# Mutations in a minibinder against an archaeal transcription elongation factor

The target is a transcription elongation factor from Candidatus Bathyarchaeota archaeon.

Target sequence: MGRRKRRRKIIVRKRTLPKVFTCPRCGAKSVVVKISKGPSGRLARVMCGHCGLSAEIPIGPVHKEVDAYCKFADMVYAGEIG

Starting binder sequence: PEEEVIEKFEILFGSKEEIRRFAEQFREVAEEGEEEAIIYFRGLRWYMKEELAEELGLSEEEIDRLFDRLEEFIREYGALEILRIIERYLQ

Predicted starting complex, target first:
Amino acid sequence: MGRRKRRRKIIVRKRTLPKVFTCPRCGAKSVVVKISKGPSGRLARVMCGHCGLSAEIPIGPVHKEVDAYCKFADMVYAGEIG
Amino acid sequence: PEEEVIEKFEILFGSKEEIRRFAEQFREVAEEGEEEAIIYFRGLRWYMKEELAEELGLSEEEIDRLFDRLEEFIREYGALEILRIIERYLQ
Repeated sequence: MGRRKRRRKIIVRKRTLPKVFTCPRCGAKSVVVKISKGPSGRLARVMCGHCGLSAEIPIGPVHKEVDAYCKFADMVYAGEIG
Repeated sequence: PEEEVIEKFEILFGSKEEIRRFAEQFREVAEEGEEEAIIYFRGLRWYMKEELAEELGLSEEEIDRLFDRLEEFIREYGALEILRIIERYLQ
């Protein structure tokens, strides 16, 4: 039973690093996705670190970052954003 | 210098374990080049800034300044040198 001060504990809080996707507008490998839960369901925030293109995309309960990215890319190619 | 780089990484990532996870992902980016590393850090800043500000008790502006400083190091020393500094610290 140690009474001395322990080193700072590493709480099991994995720092999740973003997956990076290709920007459908500028072509850089720079798009990141951030998923959150809200009262009205899940929302994906998508942003290109190179050109700044961004969107907020409602996603389904089983959707992941790649699904949000695909919807983002489809919207850009369709001219709905961009 | 090396000590300031490590200080900033400790502030942003909080532990050697989190810095190691970063370094594993950053290796491929650093090999691509300096501009790719800067772009990667822009995405990382956007991804982490709100949570970091909350966890550290800092303003988002203060987080912005920490990331600005790291990007200055990348421009001054290059992305591969920054990676080598981190890897030496992690030994």

All structures and changes in binding described here are computed predictions, not laboratory measurements.

## 1. Y47L

Binder Y47, in helix 3, lies against the target's P18, V33 and K34 and makes a backbone hydrogen bond to K34. Replacing it with leucine gives a large predicted loss, so the starting design remains the baseline. The mutant cannot be placed reliably on the target. A short, branched side chain probably fails to span the surface that the ring covers.

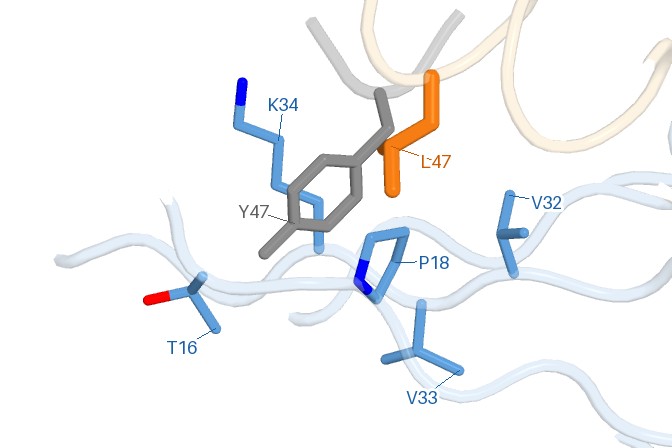
Y47L, with the old side chain in gray, the new one in orange, and target residues T16, P18, V32, V33 and K34 in blue. In every panel, a dashed line is a polar contact in that particular model; some don't hold up in repeat predictions, and the text doesn't count them.

## 2. I39G

This mutation removes a helix 3 side chain that rests on target S30, G49 and H50. Predicted affinity is higher, and the mutant becomes the baseline. Glycine only grazes those residues, but the binder shifts: V29 meets target K29, Y47 reaches target V32, and Y40 gains a backbone hydrogen bond to target S30, while Q25 loses its bond to target P18. The isoleucine may have been obstructing a better fit.

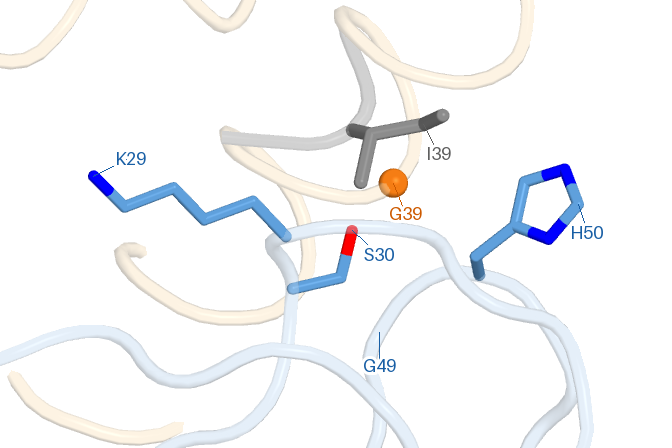
I39G beside target K29, S30, G49 and H50.

## 3. R21K and L44I

Binder R21 in helix 2 brushes target L17, and L44 in helix 3 sits on target P18. With both replaced, the modelled interaction gets stronger, and the pair is carried forward. K21 stays peripheral, whereas I44 covers L17 as well as P18, and binder E50 gains salt bridges to target K34 and R45. Better nonpolar packing is a plausible cause, though neither mutation is tested alone.

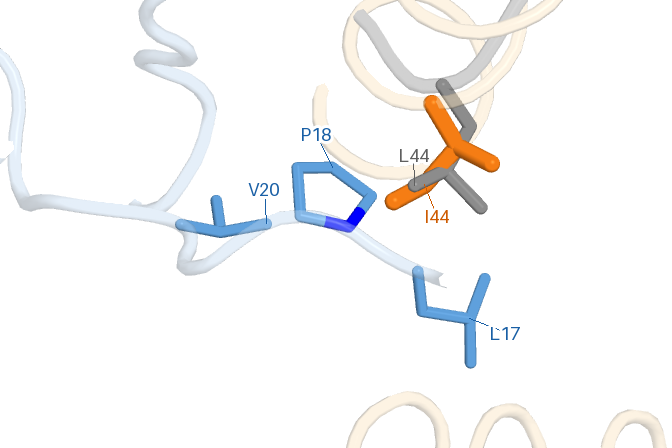
L44I with target L17, P18 and V20.

## 4. L12E, V29W and L52Q

Binder L12 in helix 1 makes a backbone hydrogen bond to target R15, and L52 in helix 3 packs against the same arginine. V29 in helix 2 touches target K29. The triple mutant scores far below the baseline and is discarded. No dependable bound arrangement emerges, so the cause is uncertain: polar replacements may loosen the packing around R15, or tryptophan may crowd K29.

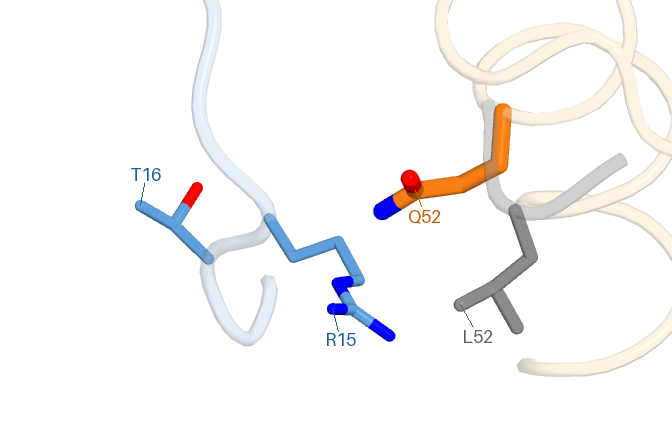
L52Q near target R15 and T16, with the mutant laid onto the baseline's pose.

## 5. G14A and E35R

G14, in a binder loop, has only glancing contact with target R15, as does helix 3's E35 with target H50. Together the mutations are expected to reduce affinity sharply, and they are dropped. A14 now presses on R15 and binder F13 gains a backbone hydrogen bond to it, but binder M48 loses contact there. R35 remains marginal. These contacts do not explain so large a loss; the loop may need glycine's conformational freedom.

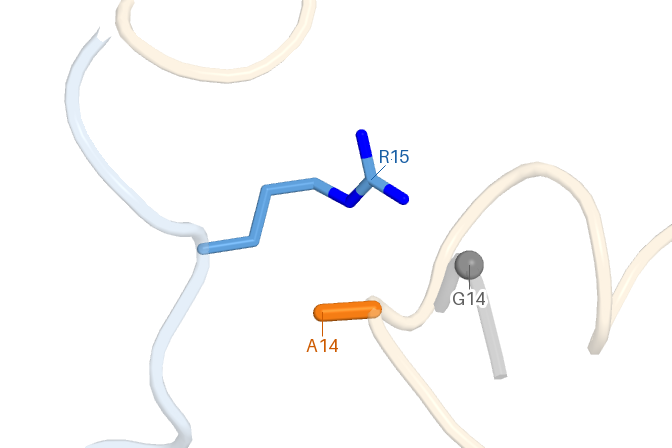
G14A next to target R15.

## 6. E28N, R42A and E51R

Binder E28 in helix 2 forms a salt bridge with target K29. In helix 3, R42 lies on target G49 and E51 pairs with target K34. The result is a predicted loss, leaving the baseline unchanged. A42 still touches G49, but N28 has no steady partner and R51 approaches the like-charged target R13. K34 also loses its bonds to binder Y47 and E50. The combined loss of polar contacts may be responsible.

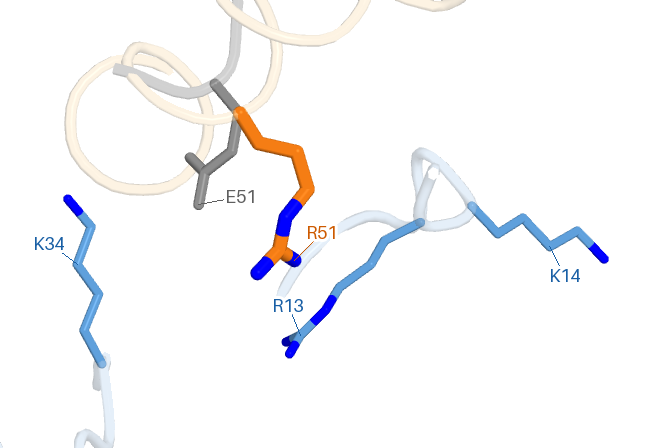
E51R among target R13, K14 and K34.

## 7. E18V, E28D and E55D

In binder helix 2, E18 skims target R15, T16 and L17, and E28 pairs with target K29. E55 in helix 3 forms a salt bridge with R15. The mutant scores above the baseline and replaces it. V18 settles against R15 and L17, D55 pairs with target R13 instead, and D28 makes no lasting contact. Valine plausibly suits the leucine and the arginine's aliphatic stem, though its contribution is not isolated.

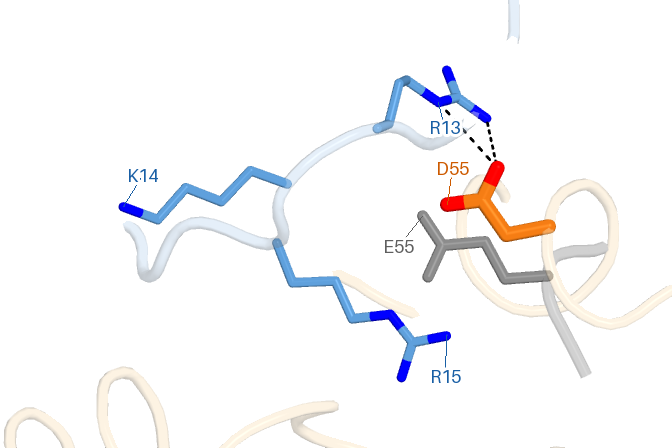
E55D alongside target R13, K14 and R15.

## 8. F22K

Binder F22 in helix 2 lies at the fringe of target L17. With lysine here, predicted affinity is lower, so phenylalanine stays. K22 contacts L17 and hydrogen-bonds to the backbone of target P18, but binder I44 leaves P18 and E50 loses its salt bridge to target K34. A charge in this nonpolar patch may cost more than the new bond repays.

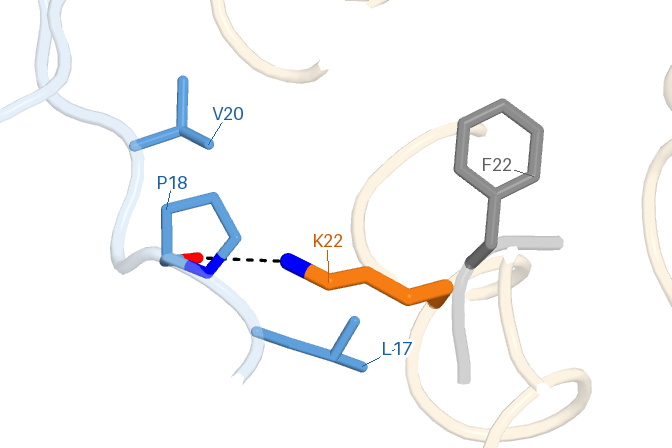
F22K with target L17, P18 and V20.

## 9. Y40L and G43A

In binder helix 3, Y40 rests on target V20 and makes a backbone hydrogen bond to target S30, while G43 lightly touches target S30, V32, M47 and G49. Predicted affinity is essentially unchanged, and the baseline stands. L40 keeps the V20 contact without the bond, and A43 fits against S30 and V32. The effects may cancel, or both may be small.

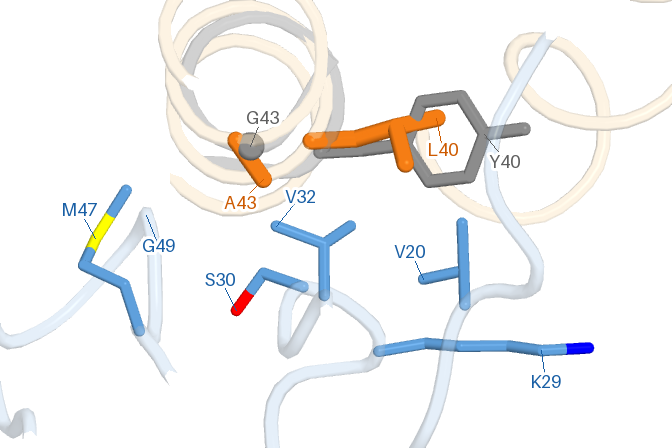
G43A and Y40L facing target V20, S30, V32, M47 and G49.

## 10. Y40L and E51D

The replacement of Y40, which contacts target V20 and S30, now accompanies a shortening of binder E51, which has no steady partner in this baseline. The mutant scores about level and is not adopted. L40 again lies on V20, and D51 takes over the salt bridge to target K34 from binder E50. Leucine thus appears adequate at position 40.

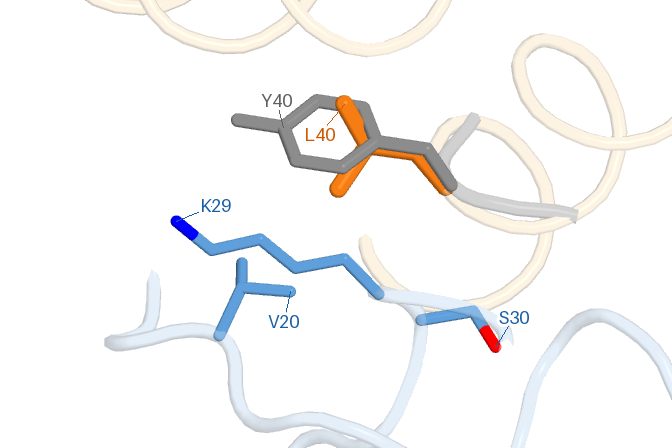
Y40L near target V20, K29 and S30.

## 11. E51K

This mutation reverses the charge of the unpaired E51 in binder helix 3. The modelled interaction is about as strong as before, and the baseline is retained. K51 lies near target R13, while binder W46 gains a backbone hydrogen bond to target K34. A positive charge seems tolerable here, which suggests that charge reversal at position 51 does not alone explain mutant 6.

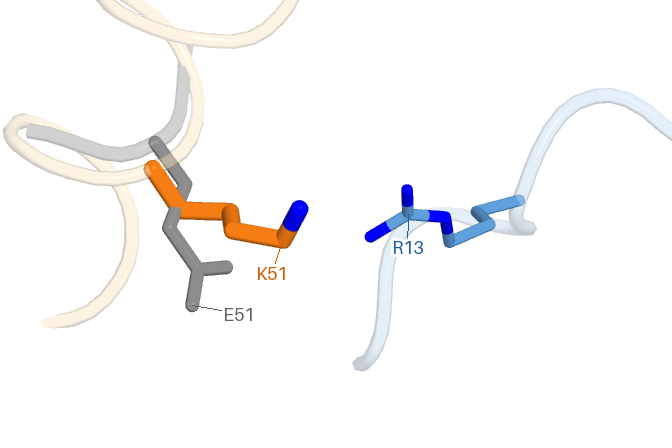
E51K beside target R13.

## 12. G39A, Y47H and E51D

All three positions are in binder helix 3. G39 grazes target S30, G49 and H50, Y47 covers target P18, V33 and K34, and E51 is unpaired. The combination is expected to reduce affinity and is set aside. A39 touches H50 and makes a backbone hydrogen bond to S30, H47 retains P18 and K34 and bonds to the V33 backbone, and D51 stays free. Binder Y40 and E50, however, lose their bonds to S30 and K34. Either the smaller, more polar ring or renewed bulk at position 39 could be the cause.

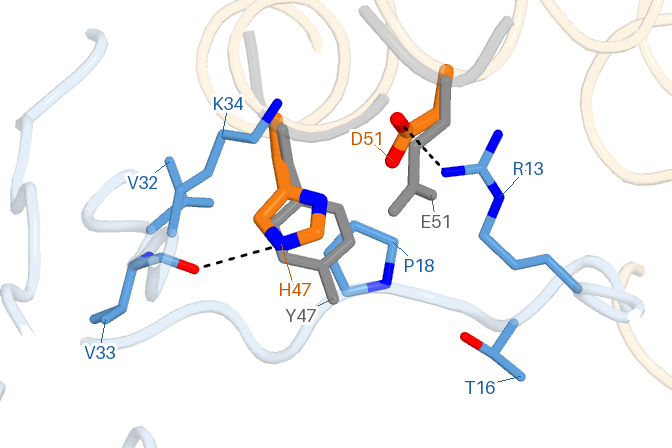
Y47H and E51D with target R13, P18, V32, V33 and K34.

## 13. W46M

Binder W46 in helix 3 spreads across V32, K34, R45 and M47 on the target's strands. Methionine makes the modelled interaction much weaker, so tryptophan is kept. M46 reaches only target M47, and binder Y40 loses its hydrogen bond to target S30. The broad, flat indole probably bridges the strands in a way that a slender chain cannot.

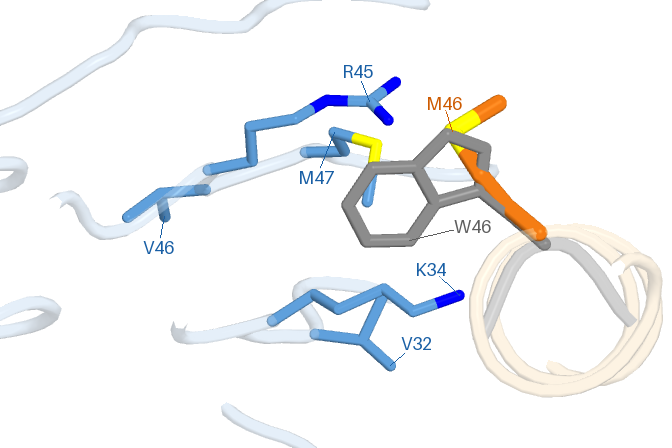
W46M over target V32, K34, R45, V46 and M47.

## 14. Y47M

Methionine now replaces the binder tyrosine that lies on target P18, V33 and K34. The mutant scores below the baseline and is not retained. The new side chain keeps those partners and adds target V32, but binder V18 parts from target L17, and E50 from K34. Methionine's reach may preserve a pose that leucine could not, without matching the fit of tyrosine's large, rigid ring.

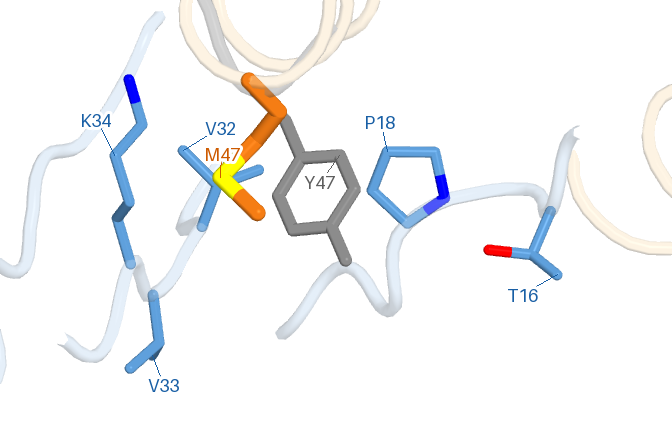
Y47M against target T16, P18, V32, V33 and K34.

## 15. Y40F and W46Q

Binder Y40, which contacts target V20 and S30, loses its hydroxyl, and the strand-spanning W46 becomes glutamine. A large predicted loss follows, and the baseline holds. F40 stays on V20, but Q46 touches only target M47. The binder shifts, drawing Y47 away from target V33 and K34. Since position 40 accepts leucine and W46M alone is very costly, the missing indole is the likelier cause.

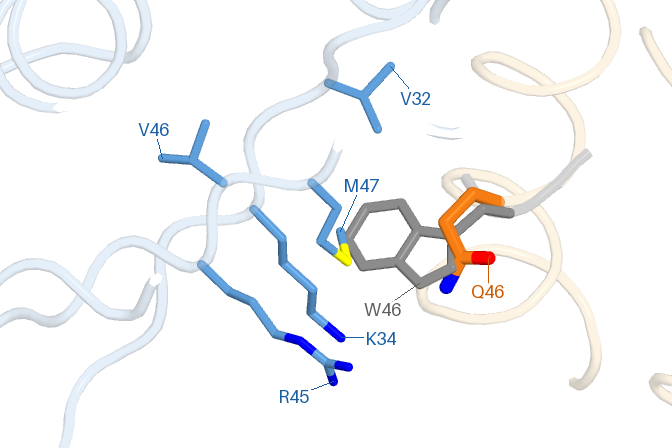
W46Q with target V32, K34, R45, V46 and M47.

## 16. V18R

Binder V18 in helix 2 nestles against target R15 and L17. Predicted affinity is lower with arginine, so valine remains. R18 makes only faint contact with either residue. It probably gives up nonpolar packing while bringing a positive charge toward an already basic segment.

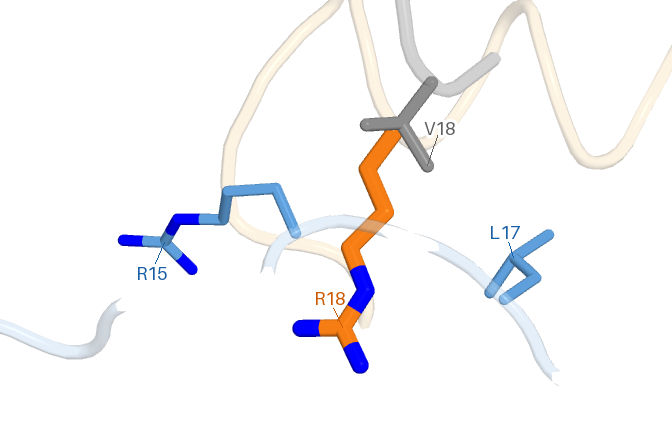
V18R near target R15 and L17.

## 17. E50D and L52V

In binder helix 3, E50 forms a salt bridge with target K34 and L52 leans on target R15. Shortening both brings no appreciable predicted change, and neither mutation is carried forward. D50 and V52 keep the same partners, and binder E51 now also touches R15. Chemical character seems to matter more than length at these positions.

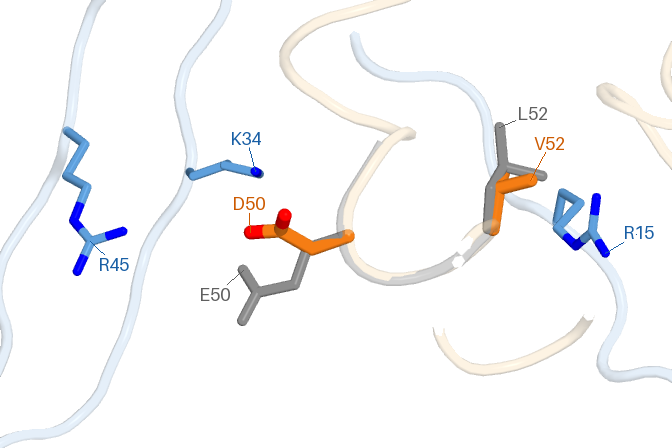
E50D and L52V beside target R15, K34 and R45.

## The resulting design and what the target favors

The best design is mutant 7, which carries E18V, R21K, E28D, I39G, L44I and E55D. It scores far above the starting binder, and its interface is predicted with confidence.

Final binder sequence: PEEEVIEKFEILFGSKEVIRKFAEQFRDVAEEGEEEAIGYFRGIRWYMKEELAEDLGLSEEEIDRLFDRLEEFIREYGALEILRIIERYLQ

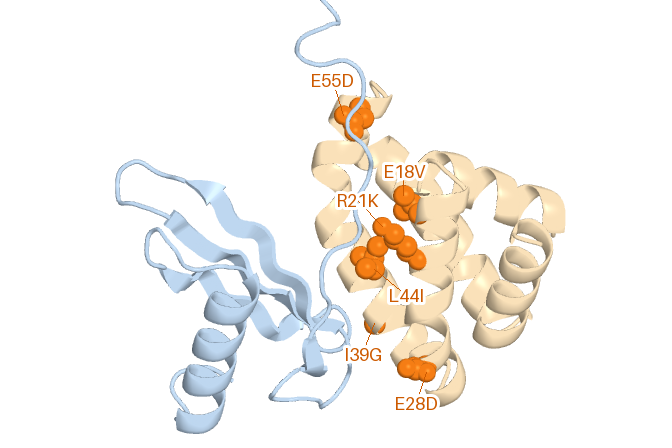
The final complex, with the target in pale blue, the binder in pale orange, and side chains that differ from the start as orange spheres.

The predictions favor large aromatic residues at the center of helix 3: W46 across the target's V32, K34, R45 and M47, and Y47 against its P18, V33 and K34. Nearby, glycine is preferred to isoleucine at binder position 39, apparently because it leaves the helix room to settle.

Nonpolar binder side chains at positions 13, 18, 40 and 44 suit the target's L17, P18 and V20, and either tyrosine or leucine serves at 40. Target R15 is held by backbone hydrogen bonds from binder I11 and L12 and by an aliphatic residue at 52. Acidic residues at binder positions 50 and 55 complement target K34 and R13, while position 51 tolerates either charge.

The predictions argue against smaller side chains at 46 and 47 and against positive charges at 18 and 22. The combinations L12E, V29W and L52Q, and G14A with E35R, are also strongly disfavored, although no single mutation in either can be blamed.